# Reading the interface of a KhpA minibinder

The target is the bacterial RNA-binding protein KhpA.

Target sequence: MSAPRDEFAADAAVNPAVDPADLPQGDELTIGQERVLELISYVVVNLVSHPADVTVDILHRQDRDVYQVKVNPEDLGRVIGKGGQTARALRVLLTAVSARTDQRIGLDIVE

Starting binder sequence: NPPGYINVVLPPPVRLAVLEAFGGSREVARASAEEFGYDKADTVQITAEDARGFLERLREQYRASKDEELKRHLAETIRQLEEKLREAQ

Every structure and outcome here comes from computed predictions, and none from measurement.

## The binder's first helix and the loop near target R100

Does F22Q do anything to binding at all? Yes, it is predicted to weaken it greatly. In the starting binder, F22 reaches from the first helix into a mostly nonpolar patch of target V43, L47, T86, A89, L90 and L93. With glutamine there, the binder cannot be placed reliably. A polar amide is probably a poor substitute for a broad, oily ring.

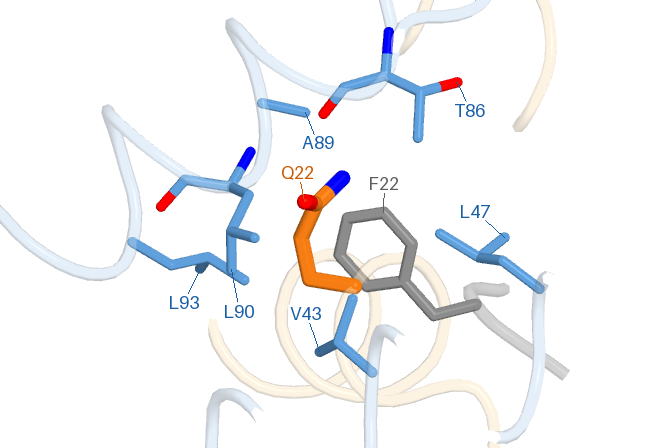
F22Q beside target V43, L47, L90 and L93, with the old side chain gray, the new one orange and target residues blue. These views use one predicted model apiece and draw its polar contacts as dashes; the text counts only contacts that most of the models share.

If we swap in L19I, does the binder hold on any differently? Yes, its predicted hold weakens. This first-helix leucine only grazes target L39, V43 and L93. Isoleucine rests against L93, but binder F22 loses target L47, and binder Y38 loses its hydrogen bond to the target's L93 backbone. Branching closer to the helix backbone may disturb the surrounding fit.

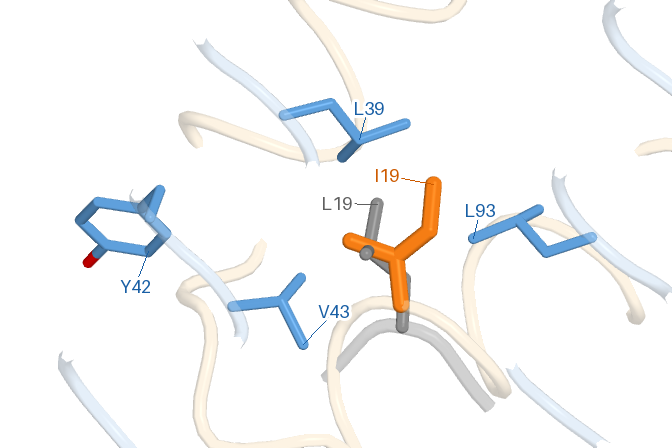
L19I with target L39, Y42, V43 and L93.

If the running best acquires A41G, which way does binding move? Probably nowhere; the prediction stays flat. The loop alanine brushes target R100, while glycine makes no lasting contact. Binder G37 and Y38 lose hydrogen bonds to the target, but binder D50 packs against target R88 and binder R15 no longer sits near the like-charged target R100. These changes may offset one another.

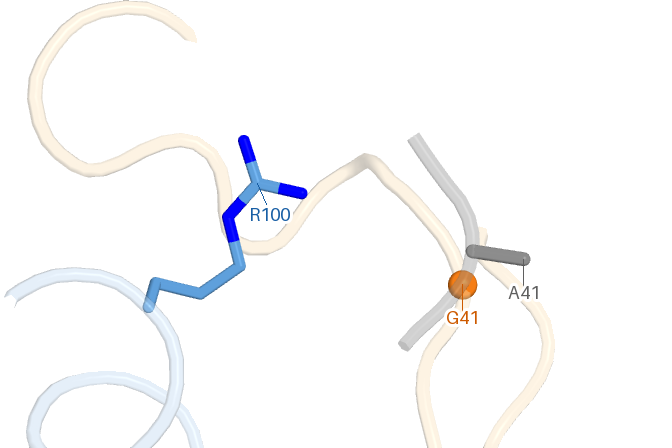
A41G with target R100.

Would L19K, F22E and G53L together compromise the hold? Yes, the predicted loss is severe. Binder L19 and F22 originally face the nonpolar surface around target V43 and L93, and G53, in the third helix, skims target Q85 and R88. No dependable complex emerges. Burying two charges is a plausible cause, though the edits cannot be judged separately.

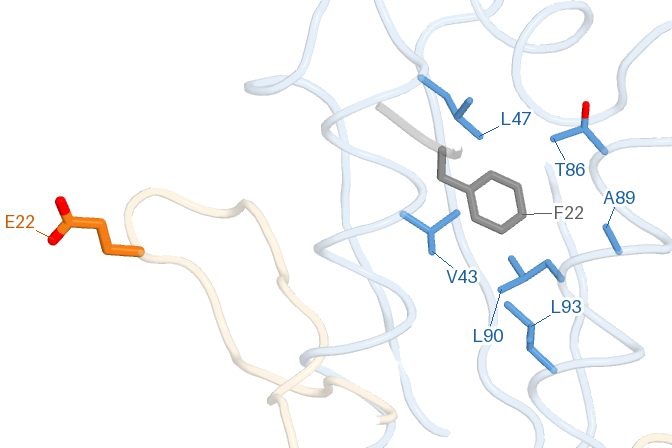
F22E with target V43, L47, T86, A89, L90 and L93.

Is V18E something I'd regret ordering? Probably; predicted binding gets far worse. Binder V18 lies against target L93, a helical turn from binder F22, and the variant finds no convincing position on the target. Leucine offers nothing to balance a carboxylate, which would likely pay heavily for leaving water.

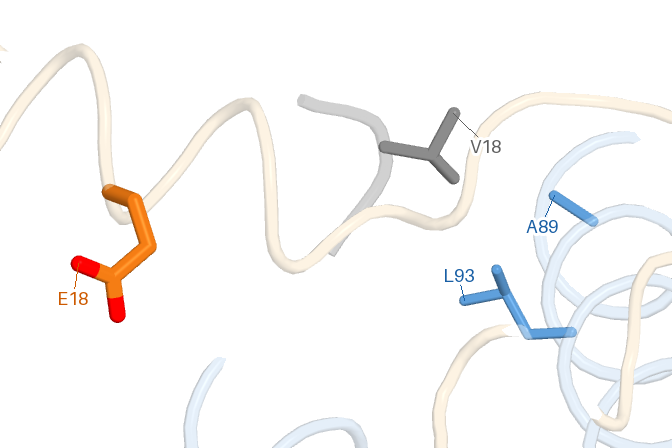
V18E with target A89 and L93.

## The binder's strands, loops and second helix

So if I introduce L10Q, does binding go down? Yes, it is predicted to drop sharply. Binder L10, on the first strand, makes only glancing contact with target V92, and the variant's placement is uncertain. So slight a contact does not explain the loss; the leucine may instead support the binder's own fold.

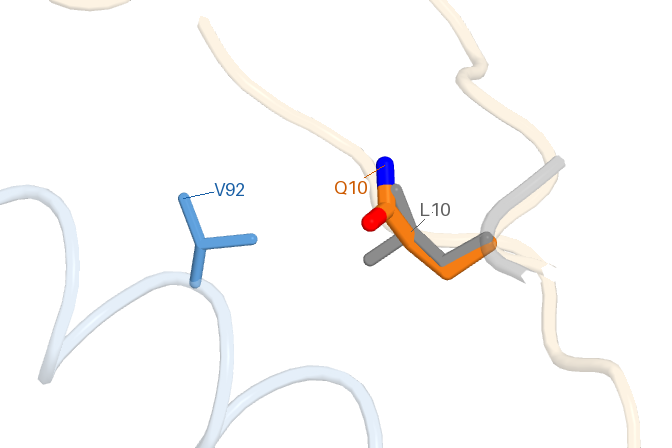
L10Q with target V92.

Do S25A, V28S and V44D together do anything to binding? Yes, they greatly weaken it in the prediction. Binder S25, in a loop, brushes target Y42, and V28 presses against that ring from the second helix. Binder V44, on the second strand, covers target T95 and A96. The variant has no trustworthy bound arrangement, perhaps because two nonpolar contacts turn polar at once.

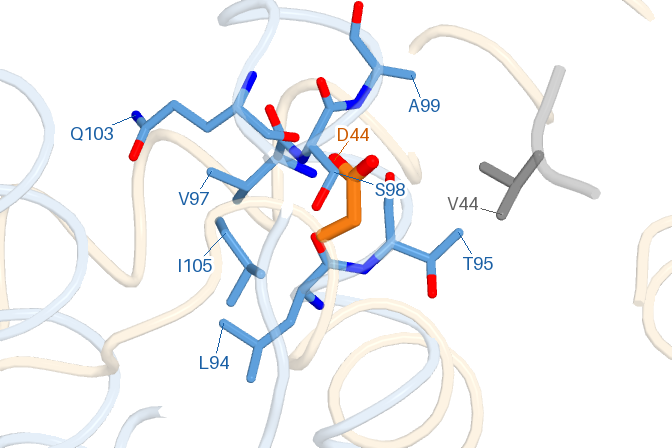
V44D with target residues including T95, V97, S98 and A99.

If we swap in K40D, does the binder hold on any differently? Not really; the modelled hold is much as before. The loop lysine only just reaches target R100, and aspartate forms no steady contact despite its complementary charge. Elsewhere, binder F36 gains target E38 and Y42, while binder E35 loses its salt bridge to target R35. A nearby opposite charge does not guarantee pairing.

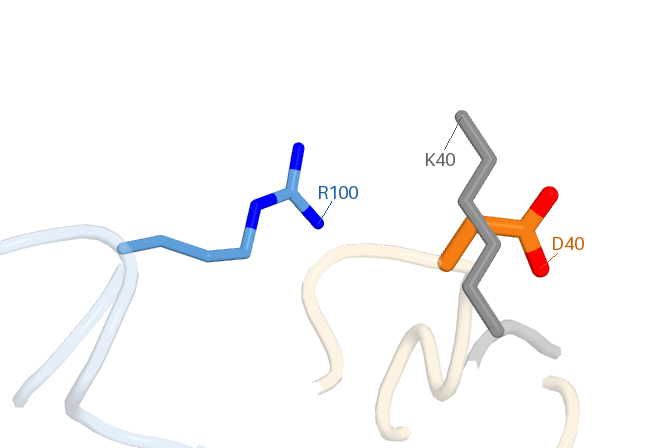
K40D with target R100.

Suppose the running best acquires S25L, F36Q and G53L: where does binding move? Far downward, the prediction says. Binder S25 and G53 hardly meet the target, whereas F36, in the second helix, nestles among target R35, V36, L39 and V97. The variant cannot be positioned with confidence. Losing the ring may matter, but either new leucine could also crowd the fit.

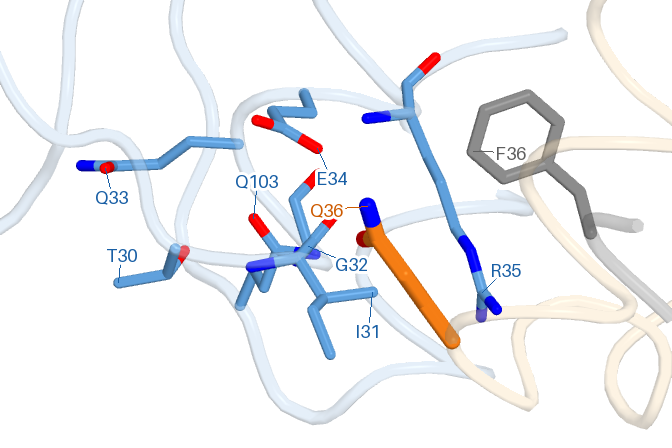
F36Q with target residues including Q33, E34, R35 and Q103.

Would S32F compromise the hold? Unlikely; it is predicted to tighten. Serine at this second-helix position has no stable target contact, while phenylalanine reaches target E38, L39 and Y42. The backbone of binder S25 also gains a hydrogen bond to Y42, although binder F22 loses target L47 and binder G37 loses its bond to target R100. The ring seems to cover previously unused surface. The S32F variant replaces the starting design as the running best.

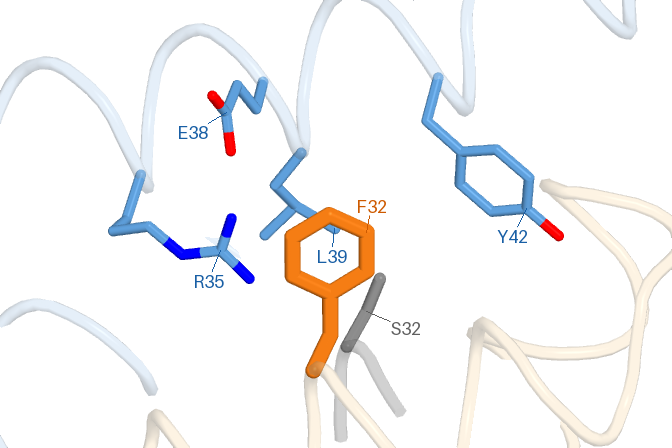
S32F with target R35, E38, L39 and Y42.

Would I regret ordering L19F, F36L and E56R together? Probably; computed binding is far worse. Binder F19 adds target L39 and V43 to its contact with L93, but L36 keeps only target V97, giving up R35, V36, L39 and T101. Binder position 56 trades packing against target Q85 for a hydrogen bond to the backbone of target G83. The whole binder shifts, and no single edit can be blamed.

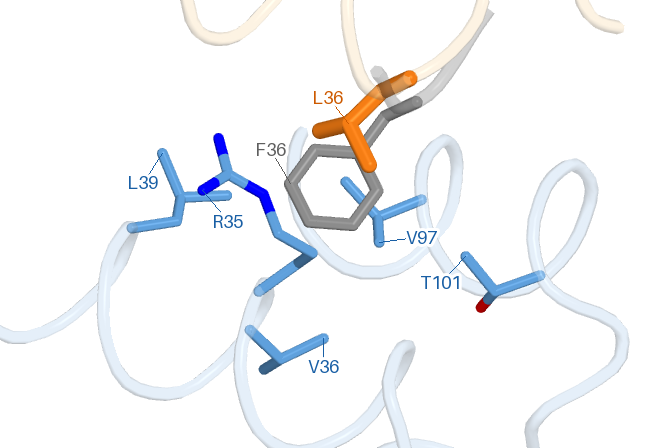
F36L with target R35, V36, L39, V97 and T101.

So if I introduce F32D, does binding go down? Yes, the predicted fall is steep. Aspartate keeps none of the ring's contacts with target E38, L39 and Y42. Binder V28 also loses Y42, and binder R57 and E60 lose hydrogen bonds to target Q85. A short, negative side chain probably suits neither the nonpolar surface nor the neighboring target E38.

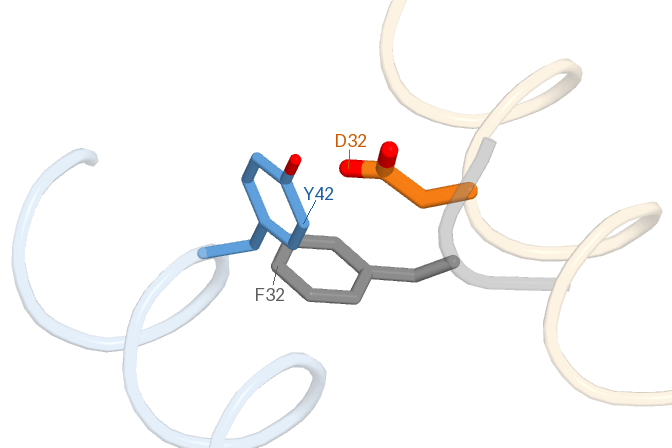
F32D with target Y42.

## Along the target helix from Q85 to T101

Does I46F do anything to binding at all? Yes, it is expected to weaken it severely. Binder I46, on the second strand, fits against target V92 and T95, and phenylalanine leaves no reliable complex to inspect. Both side chains are hydrophobic, so size or shape is the likelier problem; isoleucine is also well suited to a strand.

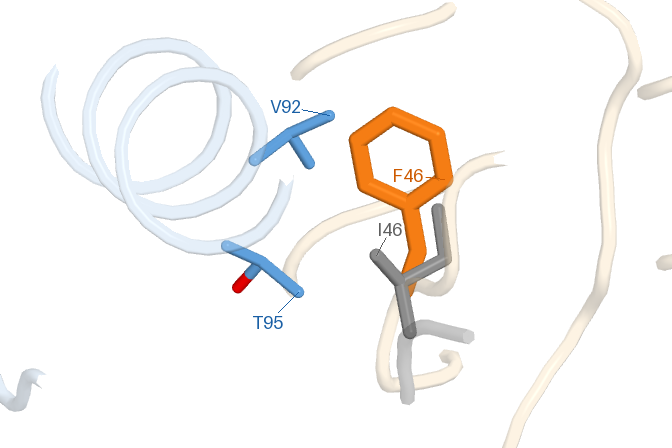
I46F with target V92 and T95.

If we swap in R57F, does the binder hold on any differently? Yes, it is predicted to hold on better. In the third helix, arginine touches target A89 while its backbone hydrogen-bonds to target Q85. Phenylalanine keeps both and adds packing against target Q85 and T86, suggesting that a flat ring covers this surface better than a flexible, charged chain. Binder F22 regains target L47, and target L93 gains binder Y38 but loses binder V18. R57F joins S32F in the running best.

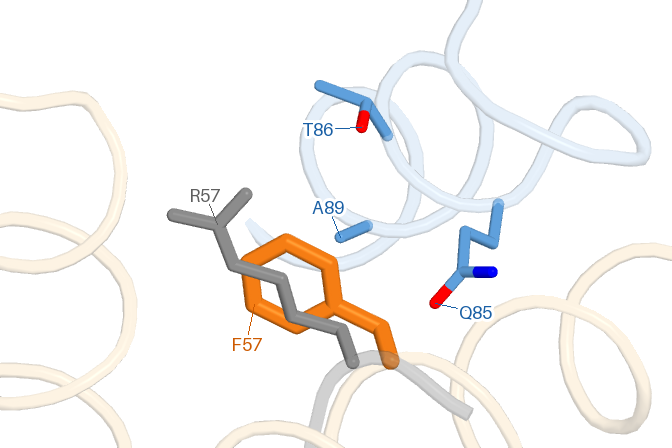
R57F with target Q85, T86 and A89.

If the running best acquires F36L alone, which way does binding move? Probably nowhere; it is predicted to stay about level. Leucine retains target R35 and V97 while losing V36, L39 and T101, so a smaller hydrophobic residue appears sufficient. The earlier loss with L19F and E56R may therefore reflect those edits or the combination, though that variant also lacks R57F.

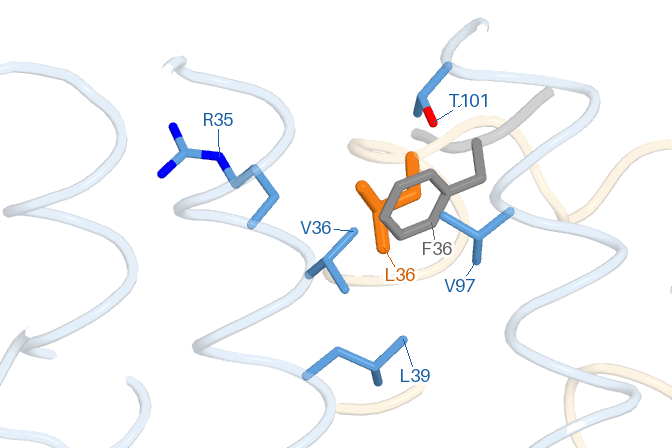
F36L with target R35, V36, L39, V97 and T101.

Would F22V, E49Q and D50Y together compromise the hold? Yes, badly, according to the prediction. Binder F22 fills the patch around target V43, L47 and L90, while E49 and D50, in the third helix, both form salt bridges with target R88. The variant has no credible placement. It shrinks the ring to a short branch and removes both negative charges, and either change could be costly.

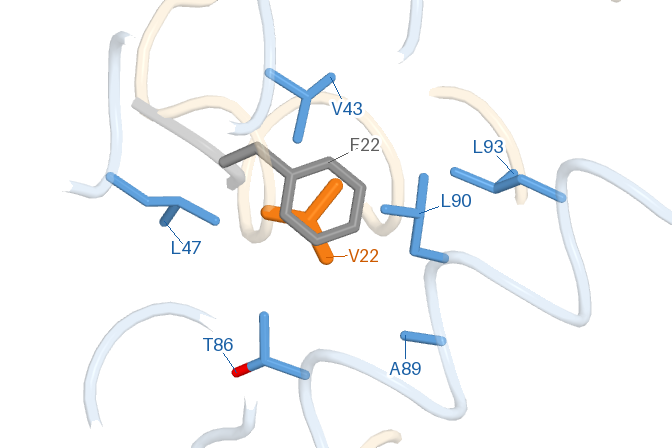
F22V with target V43, L47, T86, A89, L90 and L93.

Is the combination of D42E, V44W and E60H one I'd regret ordering? Probably; predicted binding is much worse. Yet binder E42 keeps the salt bridge to target R100, W44 still lies against target T95 and A96, and H60 grazes target Q85 as before. Only the hydrogen bond between binder S25 and target Y42 disappears. The contacts do not explain a loss this large.

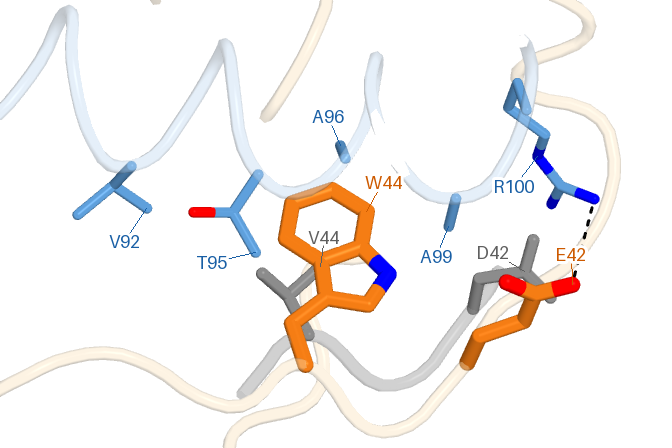
V44W and D42E with target V92, T95, A96, A99 and R100.

So if I introduce Y38L, does binding go down? No, it is predicted to go up. The loop tyrosine lies against target L93 and V97; leucine keeps both and adds target A96, although binder F57 loses its backbone hydrogen bond to target Q85. A compact aliphatic side chain may settle more closely on this nonpolar stretch. Y38L is carried forward.

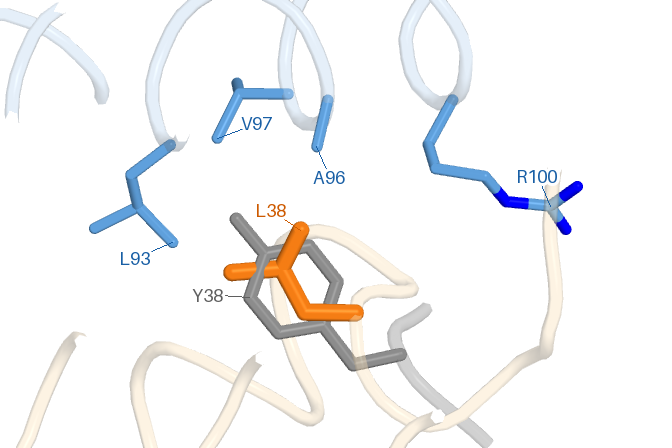
Y38L with target L93, A96, V97 and R100.

Do R15L, G23T and D42V together do anything to binding? Yes, they are predicted to strengthen it. In the first helix, binder R15 skims target L93, A96 and R100, whereas leucine skims only A96. Binder T23 rests against target Y42, which glycine only brushes. On the second strand, binder V42 gives up the salt bridge to target R100 but still packs against it and adds A96. Smaller contacts come and go elsewhere. The added packing may outweigh the lost charge pair, but no edit is isolated, and all three are kept.

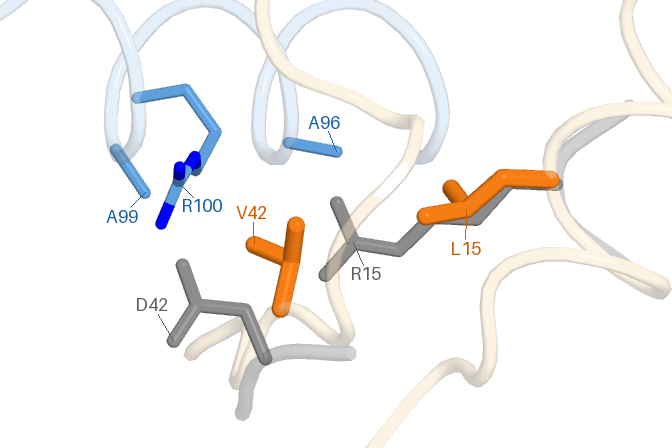
D42V and R15L with target A96, A99 and R100.

## The whole interface

The overall best design carries R15L, G23T, S32F, Y38L, D42V and R57F, and is predicted to bind far better than the start.

Its sequence: NPPGYINVVLPPPVLLAVLEAFTGSREVARAFAEEFGLDKAVTVQITAEDARGFLEFLREQYRASKDEELKRHLAETIRQLEEKLREAQ

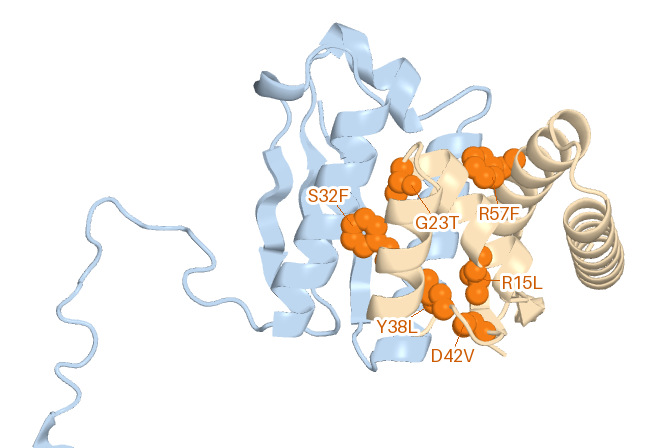
The final complex, with the target pale blue, the binder pale orange and side chains that differ from the start as orange spheres.

The predictions favor a binder that spreads well-fitted hydrophobic side chains across KhpA's helices. Phenylalanine suits binder position 22, against target V43, L47 and L90; position 32, against target L39 and Y42; and position 57, against target A89. Binder position 36 accepts phenylalanine or leucine, and position 38 does better with leucine than tyrosine.

Around these, the predictions favor keeping binder L10, V18, L19 and I46. Binder L15, T23, V28, V42 and V44, and the acidic E49 and D50 facing target R88, also belong to the favored design, though the evidence for them comes only from combined edits. The substitutions to avoid are polar or charged residues at binder positions 10, 18, 22 and 32, and hydrophobic ones that seem to have an unsuitable shape, such as isoleucine at 19 or phenylalanine at 46.